# An antibody Fv against acetolactate synthase small subunit

The target is the acetolactate synthase small subunit from unclassified Candidatus Omnitrophota, possibly a single domain of it: MASERHTISCLVENHFGVLSRVSGLISARGFNIDSLTVSTTEDPTISRMTIVVDADALKLEQVKHQLYRLIDVIDVQELREGAFIDRELLLARVNANGAARAELERVASQFGGKLADAGDRSVVIEASGDTKTLDRLVERLKPHGITKLVRTGRVALEK

The starting Fv, numbered sequentially along its heavy (H:) and light (L:) chains, with target residues left unprefixed, is: VH: EVQLVESGGGLVQPGGSLRLSCAASGYDFSKGPVNWVRQAPGKGLEWVGWIKTRNERATYAADFKRRFTFSLDTSKSTAYLQMNSLRAEDTAVYYCAKEARAENHPFDTTMVWGQGTLVTVSS VL: DIQMTQSPSSLSASVGDRVTITCSASQDINYLLNWYQQKPGKAPKVLIYFASYLASGVPSRFSGSGSGTDFTLTISSLQPEDFATYYCQQDIVGPLTFGQGTKVEIK

A model of the two together, with the target as the first chain:
Amino acid sequence: MASERHTISCLVENHFGVLSRVSGLISARGFNIDSLTVSTTEDPTISRMTIVVDADALKLEQVKHQLYRLIDVIDVQELREGAFIDRELLLARVNANGAARAELERVASQFGGKLADAGDRSVVIEASGDTKTLDRLVERLKPHGITKLVRTGRVALEK
Amino acid sequence: EVQLVESGGGLVQPGGSLRLSCAASGYDFSKGPVNWVRQAPGKGLEWVGWIKTRNERATYAADFKRRFTFSLDTSKSTAYLQMNSLRAEDTAVYYCAKEARAENHPFDTTMVWGQGTLVTVSS
Amino acid sequence: DIQMTQSPSSLSASVGDRVTITCSASQDINYLLNWYQQKPGKAPKVLIYFASYLASGVPSRFSGSGSGTDFTLTISSLQPEDFATYYCQQDIVGPLTFGQGTKVEIK
């Protein structure tokens, strides 16, 4: 079975140590985490973790089962491709001089982003969108020299 | 100090119904799932399923899905197994079990078992 | 479903003997394998978890080893109280499944 990217939405009690236990379990089982985001839900005693893992189908079922058995985990749901909305925020500092600045502004605009800061030798590009779109933006920025890249990780909500 | 006590077993005719209880103490009942496991006389152990007490979501092994139902009474820290359309092959000791309290164990945890309650299905 | 196969299904041994029981899983279960001891009329009691860790209060003559698909329970010097049936159990994915059991009897 081929390994591929999967998105898991996990509701947890908002208690001390929950993140450590979840990440420890995933690490101990040797699963590759692409990203993990955590925030409180509309109920401040409950948090949602959005976990993106690279796993085959068997490993994915193992991850879901192991997460579900944890004391502080309320629910575990796999979000299937095409059945959720995802968003991520990206900030990238990119080398820029003279003519390169105009090109970078054009690239940012193509991806629905903007320059969040413009200095003499670099710019900061801000963009939000789904993970795949931001991945393409990163590829378009690489030739200019990315000096710092910050991404929030995926948040996702089922349709 | 986690303790589980099953009750409600007894003699029942084929086609009948019976509800088993699993009274829990010594831990926060809202934490972690409760498992049901059975053992026919002279046979091995068979997982029936589990119910997550926090959200009341149940998972059943395929053979039991249509005839058995899990439920909870959180005010009594008690899990229930409702068995319907009973057959002779359902004769077994029924156990409830839950993982021992997980105190920063990153690995799998062991289960604490009740003493079991015997269900006999015969004419 | 993950099928668990134990060997042997029964054995006879004397006090002081070294006893070895094996368990094979139909799929890779990493280290998520428990061993239980059950005496007649009693609930199972855990001996070993995560393939090799002794549960609280279990004598050091018990040990477990293995990973992936092949696992072993060893009793280094059998004692009178060890005559019982032993089960392995995988817990990596539902449905949870048990081996068919190994009965250890007095010779």
């Amino acid at each position: 079975m081929a390994s591929e990217r999967h998105t898991i939405s996990c509701l947890v009690e908002n208690h001390f140590g929950v993140l450590s236990r979840v990440s420890g379990l995933i690490s101990a089982r040797g699963f590759n985490i692409d990203s993990l985001t955590v925030s409180t839900t509309e109920d401040p005693t409950i948090s949602r973790m959005t976990i993106v893992v690279d796993a085959d189908a068997l490993k994915l079922e193992q991850v879901k089962h192991q997460l579900y058995r944890l004391i502080d985990v309320i629910d575990v749901q796999e979000l299937r491709e095409g059945a959720f909305i995802d968003r991520e925020l990206l900030l990238a500092r990119v080398n820029a001089n003279g003519a390169a600045r105009a090109e970078l502004e054009r690239v940012a605009s193509q991806f629905g982003g903007k320059l969040a800061d413009a200095g003499d030798r670099s710019v900061v590009i801000e963009a939000s969108g789904d993970t795949k779109t931001l991945d393409r933006l990163v590829e378009r920025l690489k030739p200019h020299g990315i000096t710092k890249l910050v991404r929030t990780g995926r948040v996702a909500l089922e349709k | 100090e986690v303790q589980l006590v099953e009750s409600g077993g007894g003699l029942v005719q084929p086609g009948g119904s019976l509800r088993l209880s699993c009274a829990a103490s010594g831990y926060d009942f809202s934490k972690g799932p409760v498992n049901w496991v059975r053992q026919a006389p002279g046979k091995g152990l068979e997982w029936v399923g589990w119910i997550k007490t926090r959200n009341e979501r149940a998972t059943y092994a395929a053979d039991f899905k249509r005839r058995f139902t899990f439920s909870l009474d959180t005010s009594k820290s008690t899990a229930y197994l409702q068995m319907n359309s009973l057959r002779a092959e359902d004769t077994a000791v029924y156990y409830c079990a839950k993982e021992a309290r997980a105190e920063n164990h990153p690995f799998d945890t062991t289960m604490v078992w009740g003493q079991g309650t015997l269900v006999t299905v015969s004419s | 479903d993950i099928q668990m196969t134990q060997s042997p299904s029964s054995l006879s041994a004397s006090v002081g003997d070294r006893v070895t029981i094996t368990c094979s899983a139909s799929q890779d279960i990493n280290y998520l394998l428990n061993w239980y001891q059950q005496k007649p009329g009693k609930a199972p009691k855990v001996l070993i978890y995560f393939a090799s860790y002794l549960a609280s209060g279990v004598p050091s003559r018990f040990s477990g080893s293995g990973s992936g698909t092949d696992f072993t329970l060893t009793i280094s010097s059998l004692q009178p109280e060890d005559f019982a049936t032993y089960y392995c159990q995988q817990d990596i994915v539902g449905p949870l499944t048990f081996g068919q059991g190994t009965k250890v009897e007095i010779k």

Every structure here is computer-generated, and every effect on binding is predicted from those models, not measured.

## The CDR3 loops and the target's helices

What happens with glycine in place of H:Pro106 and tyrosine in place of L:Ile92? The pair is predicted to impair binding greatly. Originally, the proline's backbone hydrogen-bonds to Arg29, while the isoleucine rests against Gln62 and bonds through its backbone to Gln66. The variant has no reliable pose; a looser loop or a crowded ring could be responsible.

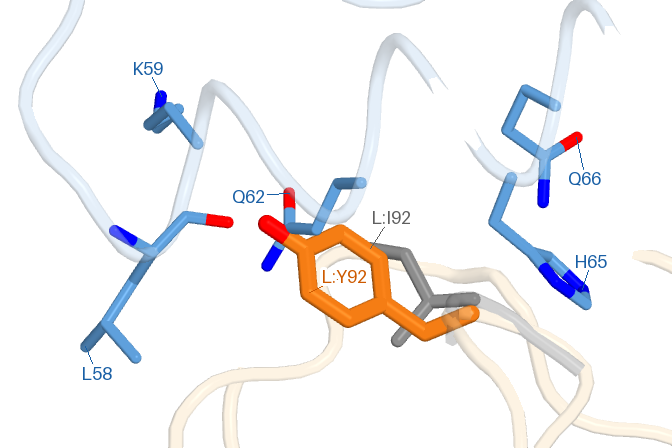
Tyrosine (orange) in place of L:Ile92 (gray) is overlaid on the earlier pose near target residues Gln62, His65 and Gln66 (blue). Each close-up shows one of several predicted models, with close polar atoms joined by dashes; the description keeps to bonds found in a majority of the models.

How does CDR-H3 fare with tyrosine in place of H:Glu99, tryptophan in place of H:Phe107 and glutamate in place of H:Asp108? This design outperforms in silico and becomes the parent sequence, the basis for further replacements. H:Tyr99 trades a salt bridge with Arg69 for packing against it. Phenylalanine touched only Ala28, whereas tryptophan also covers Arg21, Gly24 and Leu25. The longer glutamate forms a salt bridge with Arg29, where aspartate had no steady partner. The pose shifts and H:Asn55 loses its bond to Tyr68, so the gain is hard to apportion.

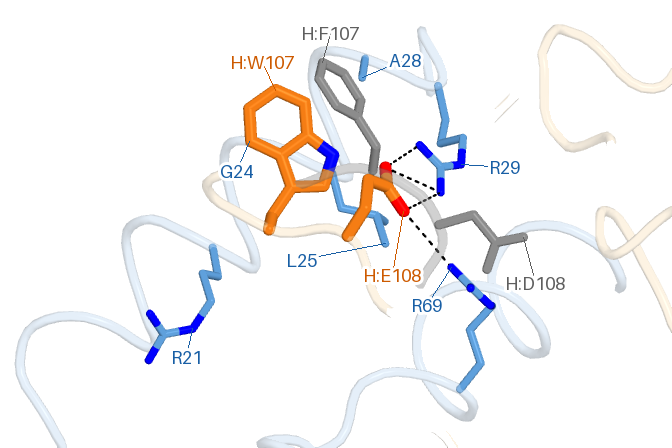
H:Trp107 and H:Glu108 appear near Arg21, Leu25 and Arg29, with the old binder overlaid on the new pose.

What about tyrosine in place of H:Thr109 and phenylalanine in place of L:Asp91? Together they are predicted to impair binding, and the parent sequence stays. Threonine hydrogen-bonds to Arg69; aspartate forms a salt bridge with it and hydrogen-bonds to His65. The variant cannot be placed with confidence, perhaps because bulky rings disturb this polar network.

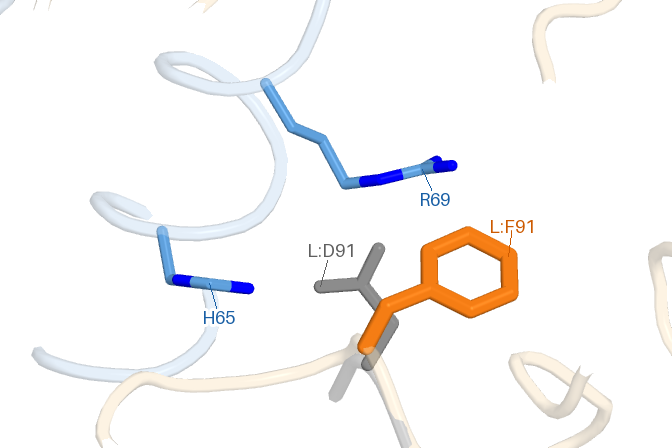
Phenylalanine in place of L:Asp91 is overlaid on the earlier pose beside His65 and Arg69.

What follows from valine in place of H:Ala100 and lysine in place of L:Tyr31? The design outperforms by a wide margin in silico and takes over as the parent sequence. Neither old residue had steady target contact, and valine only grazes Ile71 while lysine still has none. Elsewhere, H:Asn55 regains Tyr68, H:Pro106 packs against Arg21, and L:Asn30 bonds to the backbone of Arg29. The benefit may be indirect, through loop positioning.

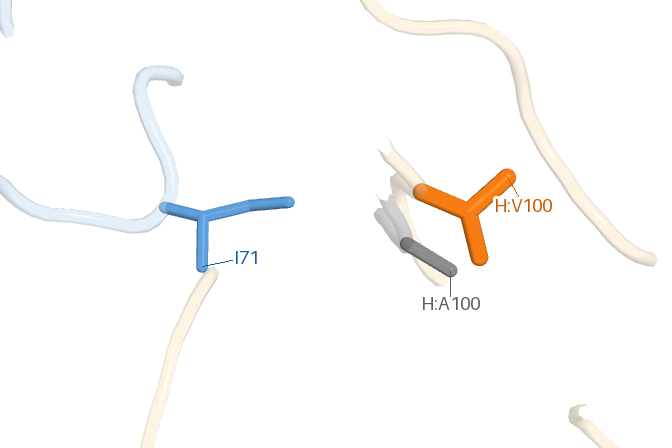
Valine in place of H:Ala100 is shown near Ile71.

How do leucine in place of H:Pro106 and tyrosine in place of H:Trp107 compare? They are predicted to impair binding severely and are dropped. Both parent residues lie against Arg21, with tryptophan extending over Gly24 and Leu25. No dependable pose emerges, possibly because the loop loses both rigidity and ring surface.

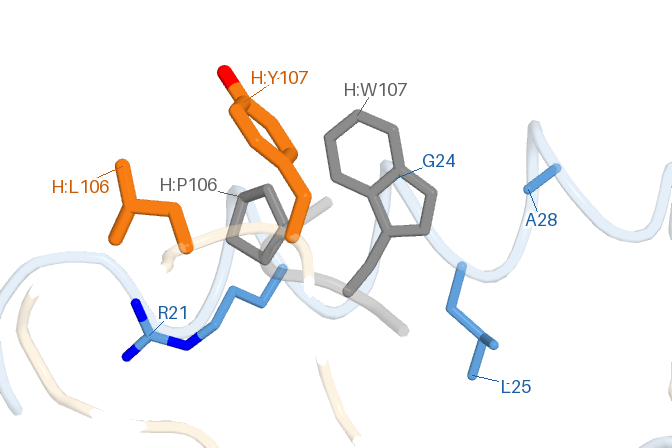
H:Leu106 and H:Tyr107 are overlaid on the earlier pose near Arg21, Gly24, Leu25 and Ala28.

## The target's strands and the light-chain contacts

What comes of methionine in place of H:Lys31 and leucine in place of H:Arg54? Predicted binding is about unchanged, so the parent sequence stays. Methionine keeps lysine's contact with Ile71 but not Glu13. Leucine still meets Ile74 and exchanges arginine's salt bridge with Glu13 for packing, which suggests that this charge pair is dispensable.

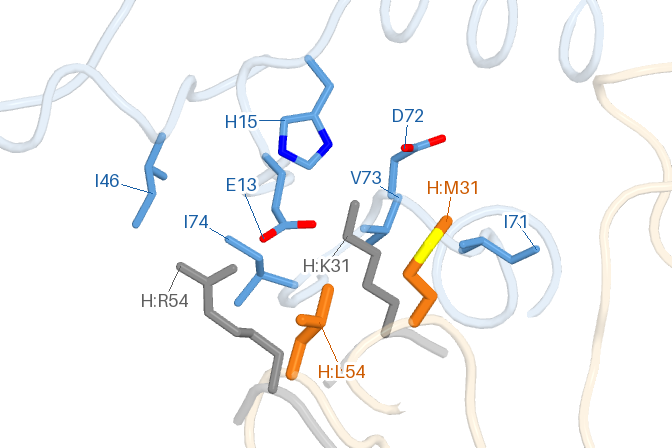
H:Met31 and H:Leu54 are shown near Glu13, Ile71 and Ile74.

What happens with glutamate in place of L:Asn30 and alanine in place of L:Asp91? The design badly underperforms in silico and is set aside. In a different pose, glutamate pairs with Arg21, replacing asparagine's bond to the Arg29 backbone. Alanine merely brushes Ile71, and aspartate's links to His65, Gln66 and Arg69 vanish. Losing that anchor is a plausible cause, though it is not tested alone.

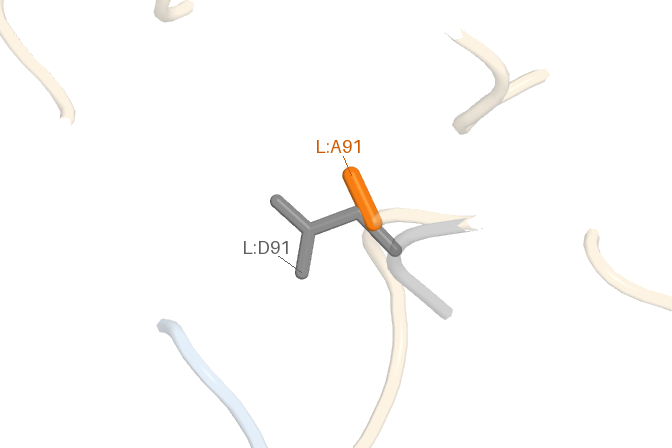
Alanine in place of L:Asp91 is shown with the old binder overlaid on the new pose and no target residue close enough to draw.

What does methionine in place of L:Gln27 do? It performs much like the parent sequence in silico and is not kept. Methionine reaches Leu58, where glutamine had no steady contact, and L:Val93 picks up Gln62. However, H:Pro33 leaves Arg69 and H:Asn55 loses Tyr68, so gains and losses may cancel.

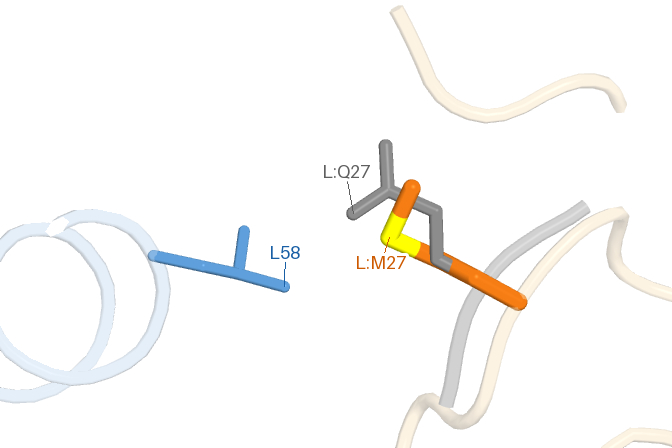
Methionine in place of L:Gln27 is shown beside Leu58.

And phenylalanine in place of L:Ile92? This replacement is predicted to impair binding, so isoleucine stays. The ring preserves the contacts with Gln62 and Gln66, but L:Asn30 loses Arg29, L:Val93 loses Glu61 and H:Asn55 loses Tyr68. Its bulk may nudge neighbours out of position, which would also fit the earlier tyrosine design.

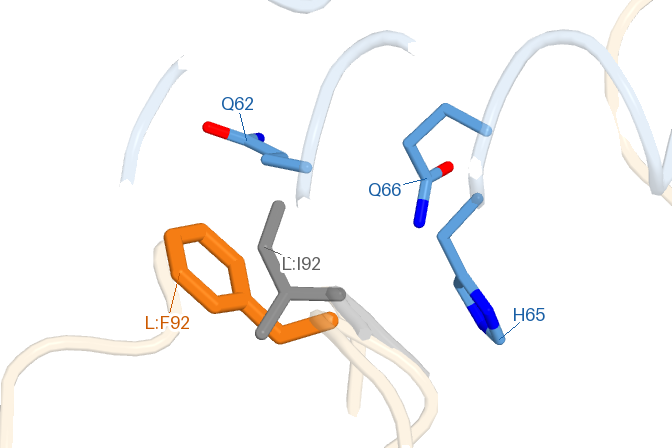
Phenylalanine in place of L:Ile92 is shown near Gln62, His65 and Gln66.

How about tryptophan in place of H:Tyr27 and phenylalanine in place of H:Asn55? Predicted binding holds level, and neither is adopted. Tryptophan gives up tyrosine's faint touch on Ile71. Phenylalanine swaps hydrogen bonds to Tyr68, Asp75 and the Ile74 backbone for packing against Leu11, Ile74 and Asp75, while H:Arg54 gains Asp43 and Ile46. This mixed surface apparently accepts polar or nonpolar partners.

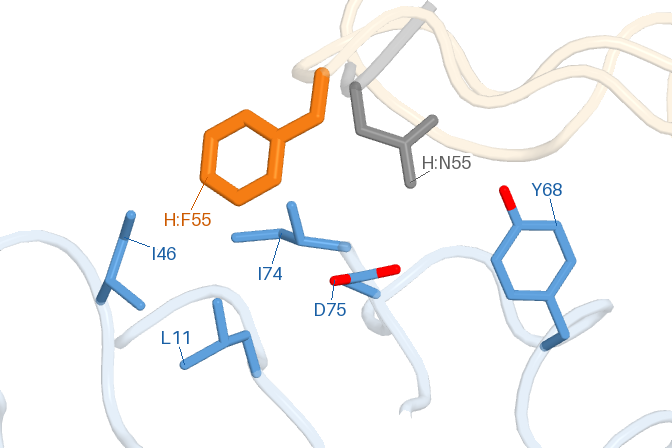
Phenylalanine in place of H:Asn55 is shown among Leu11, Tyr68, Ile74 and Asp75.

What changes with isoleucine in place of L:Val93? The design roughly ties in silico, leaving the parent sequence in place. Isoleucine keeps valine's contact with Glu61 and adds Gln62, but an extra carbon against these polar side chains seems to offer little.

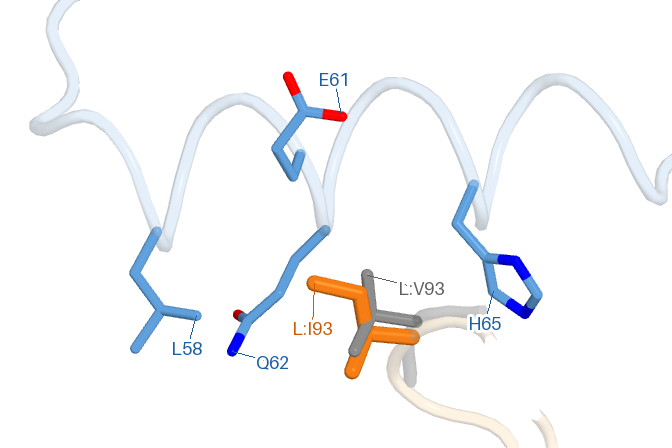
Isoleucine in place of L:Val93 is shown near Glu61 and Gln62.

## CDR-H3 and the target's arginines

What results from asparagine in place of H:Tyr99, phenylalanine in place of H:Trp107 and aspartate in place of H:Glu108? The design underperforms in silico and is discarded. Phenylalanine retains tryptophan's partners and adds Ala28, while aspartate keeps the salt bridges to Arg29 and Arg69. Asparagine, though, loses the packing against Arg69 and only skims Ile71, and H:Pro33 also leaves Arg69. This points toward the tyrosine without isolating it.

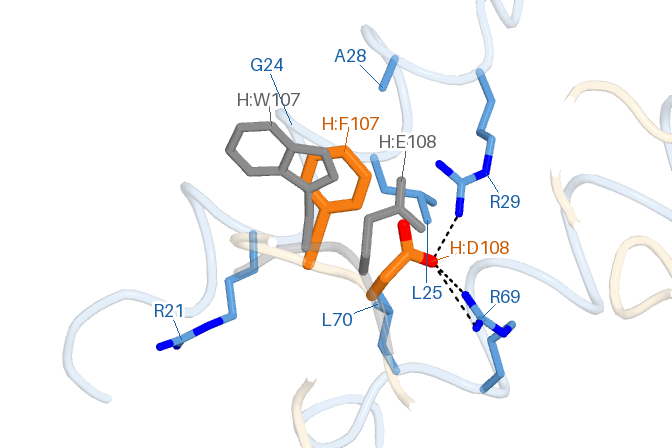
H:Phe107 and H:Asp108 are shown near Arg21, Leu25, Arg29 and Arg69.

What if phenylalanine in place of H:Trp107 and aspartate in place of H:Glu108 come with arginine in place of H:Thr109? This combination is predicted to impair binding sharply and is not retained. In a different pose, phenylalanine moves to Asn14 and Phe16, and aspartate forms neither salt bridge. Where threonine bonded to Arg69, arginine pairs with Asp72 but approaches the like-charged Arg21. Extra bulk and positive charge may suit this basic patch poorly.

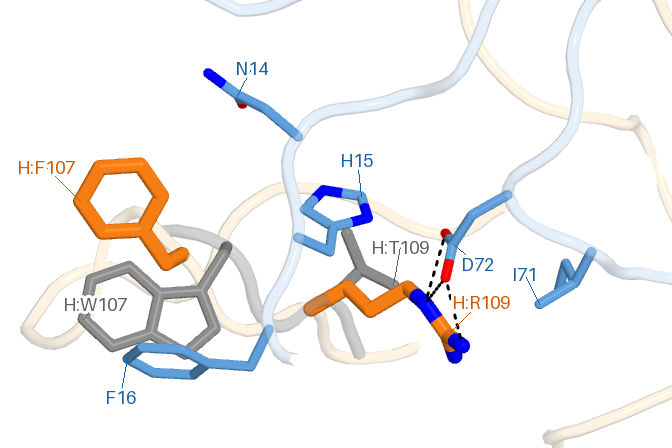
H:Phe107 and H:Arg109 appear near Asn14, Phe16 and Asp72, with the old binder overlaid on the new pose.

What is the effect of threonine in place of H:Arg101? It underperforms heavily in silico, so arginine stays. Despite the like charge of nearby Arg21, the arginine packs against it and Ile71 and forms a salt bridge with Asp72. Threonine yields no trustworthy pose, suggesting that arginine's reach and charge pairing outweigh any repulsion.

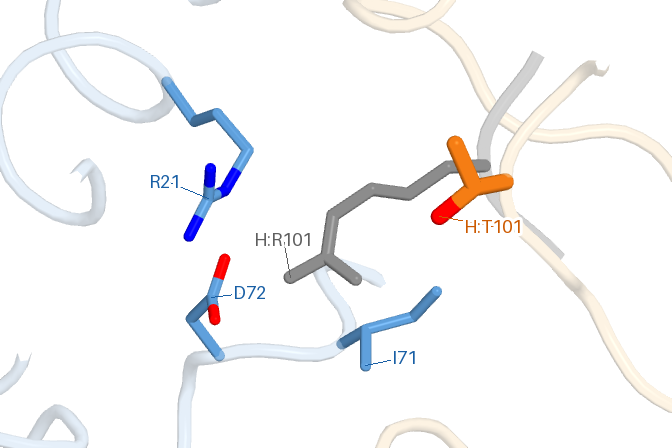
Threonine in place of H:Arg101 is overlaid on the earlier pose near Arg21, Ile71 and Asp72.

## CDR-H2 and the tip of CDR-H3

How does serine in place of H:Arg54 fare? It is predicted to impair binding greatly and is dropped. Serine still touches Glu13 and Ile74, with a hydrogen bond replacing the salt bridge, but the pose changes. Since the leucine design held level, side-chain bulk may matter more here than charge.

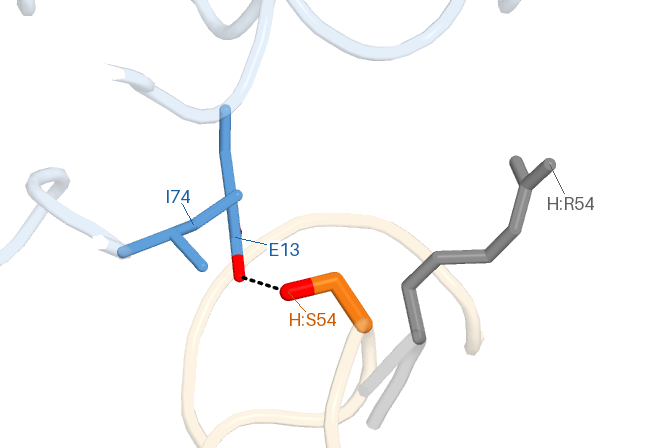
Serine in place of H:Arg54 appears near Glu13 and Ile74, with the old binder overlaid on the new pose.

What about tyrosine in place of H:Pro106? The design underperforms markedly in silico, and proline stays. Tyrosine meets Phe16 in a different pose, whereas proline rested against Arg21. Alongside the glycine and leucine designs, this suggests that proline's constrained backbone shapes the loop.

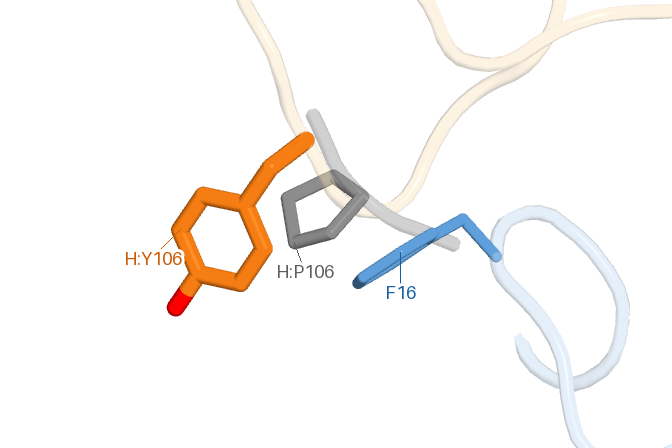
Tyrosine in place of H:Pro106 appears near Phe16, with the old binder overlaid on the new pose.

What does proline in place of H:Thr53 bring? It is predicted to improve binding and joins the parent sequence. Neither residue steadily touches the target, and H:Lys52 loses its packing against Ile74, so the contacts do not explain the gain. Proline may stiffen CDR-H2 in a useful shape.

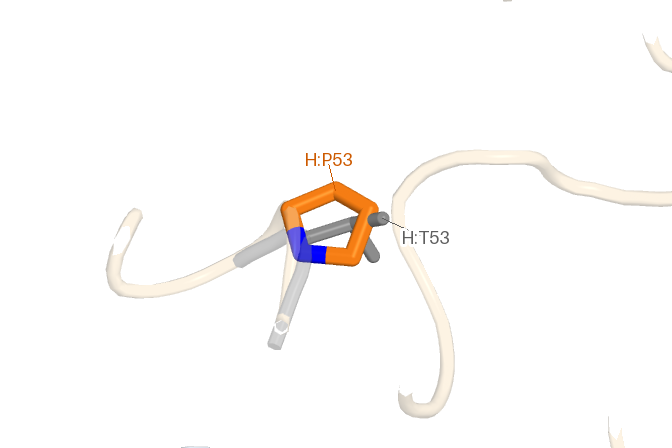
Proline in place of H:Thr53 is shown with no target residue close enough to draw.

## What this target wants

The best design carries H:Pro53, H:Tyr99, H:Val100, H:Trp107, H:Glu108 and L:Lys31. It far outperforms the start in silico, with a confidently modelled interface: VH: EVQLVESGGGLVQPGGSLRLSCAASGYDFSKGPVNWVRQAPGKGLEWVGWIKPRNERATYAADFKRRFTFSLDTSKSTAYLQMNSLRAEDTAVYYCAKYVRAENHPWETTMVWGQGTLVTVSS VL: DIQMTQSPSSLSASVGDRVTITCSASQDINKLLNWYQQKPGKAPKVLIYFASYLASGVPSRFSGSGSGTDFTLTISSLQPEDFATYYCQQDIVGPLTFGQGTKVEIK

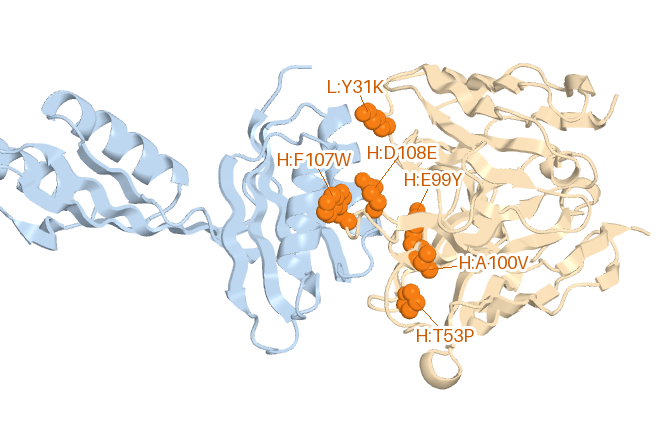
The final complex shows the target in pale blue and the binder in pale orange, with side chains that differ from the start as orange spheres.

The predictions favor surrounding Arg69 with aromatic packing from H:Trp50 and H:Tyr99, a small hydrogen-bonding residue at H:109 and an acid at L:91, which also engages His65. They favor an acid at H:108 for Arg29, a broad ring at H:107 over Arg21, Gly24 and Leu25, and proline at H:106. Several of these preferences rest on grouped replacements, as does the benefit of H:Val100 and L:Lys31.

Toward Ile71 and Asp72, they favor the long, positive H:Arg101. In CDR-H2, which meets Glu13, Tyr68, Ile74 and Asp75, they favor proline at H:53 and a sizeable side chain at H:54, while H:55 appears tolerant. Added packing from L:27 or L:93 brings no clear predicted gain. The predictions argue against shortening H:101 to threonine or H:54 to serine, replacing H:Pro106, placing a ring at L:92, or disturbing the polar network around Arg69.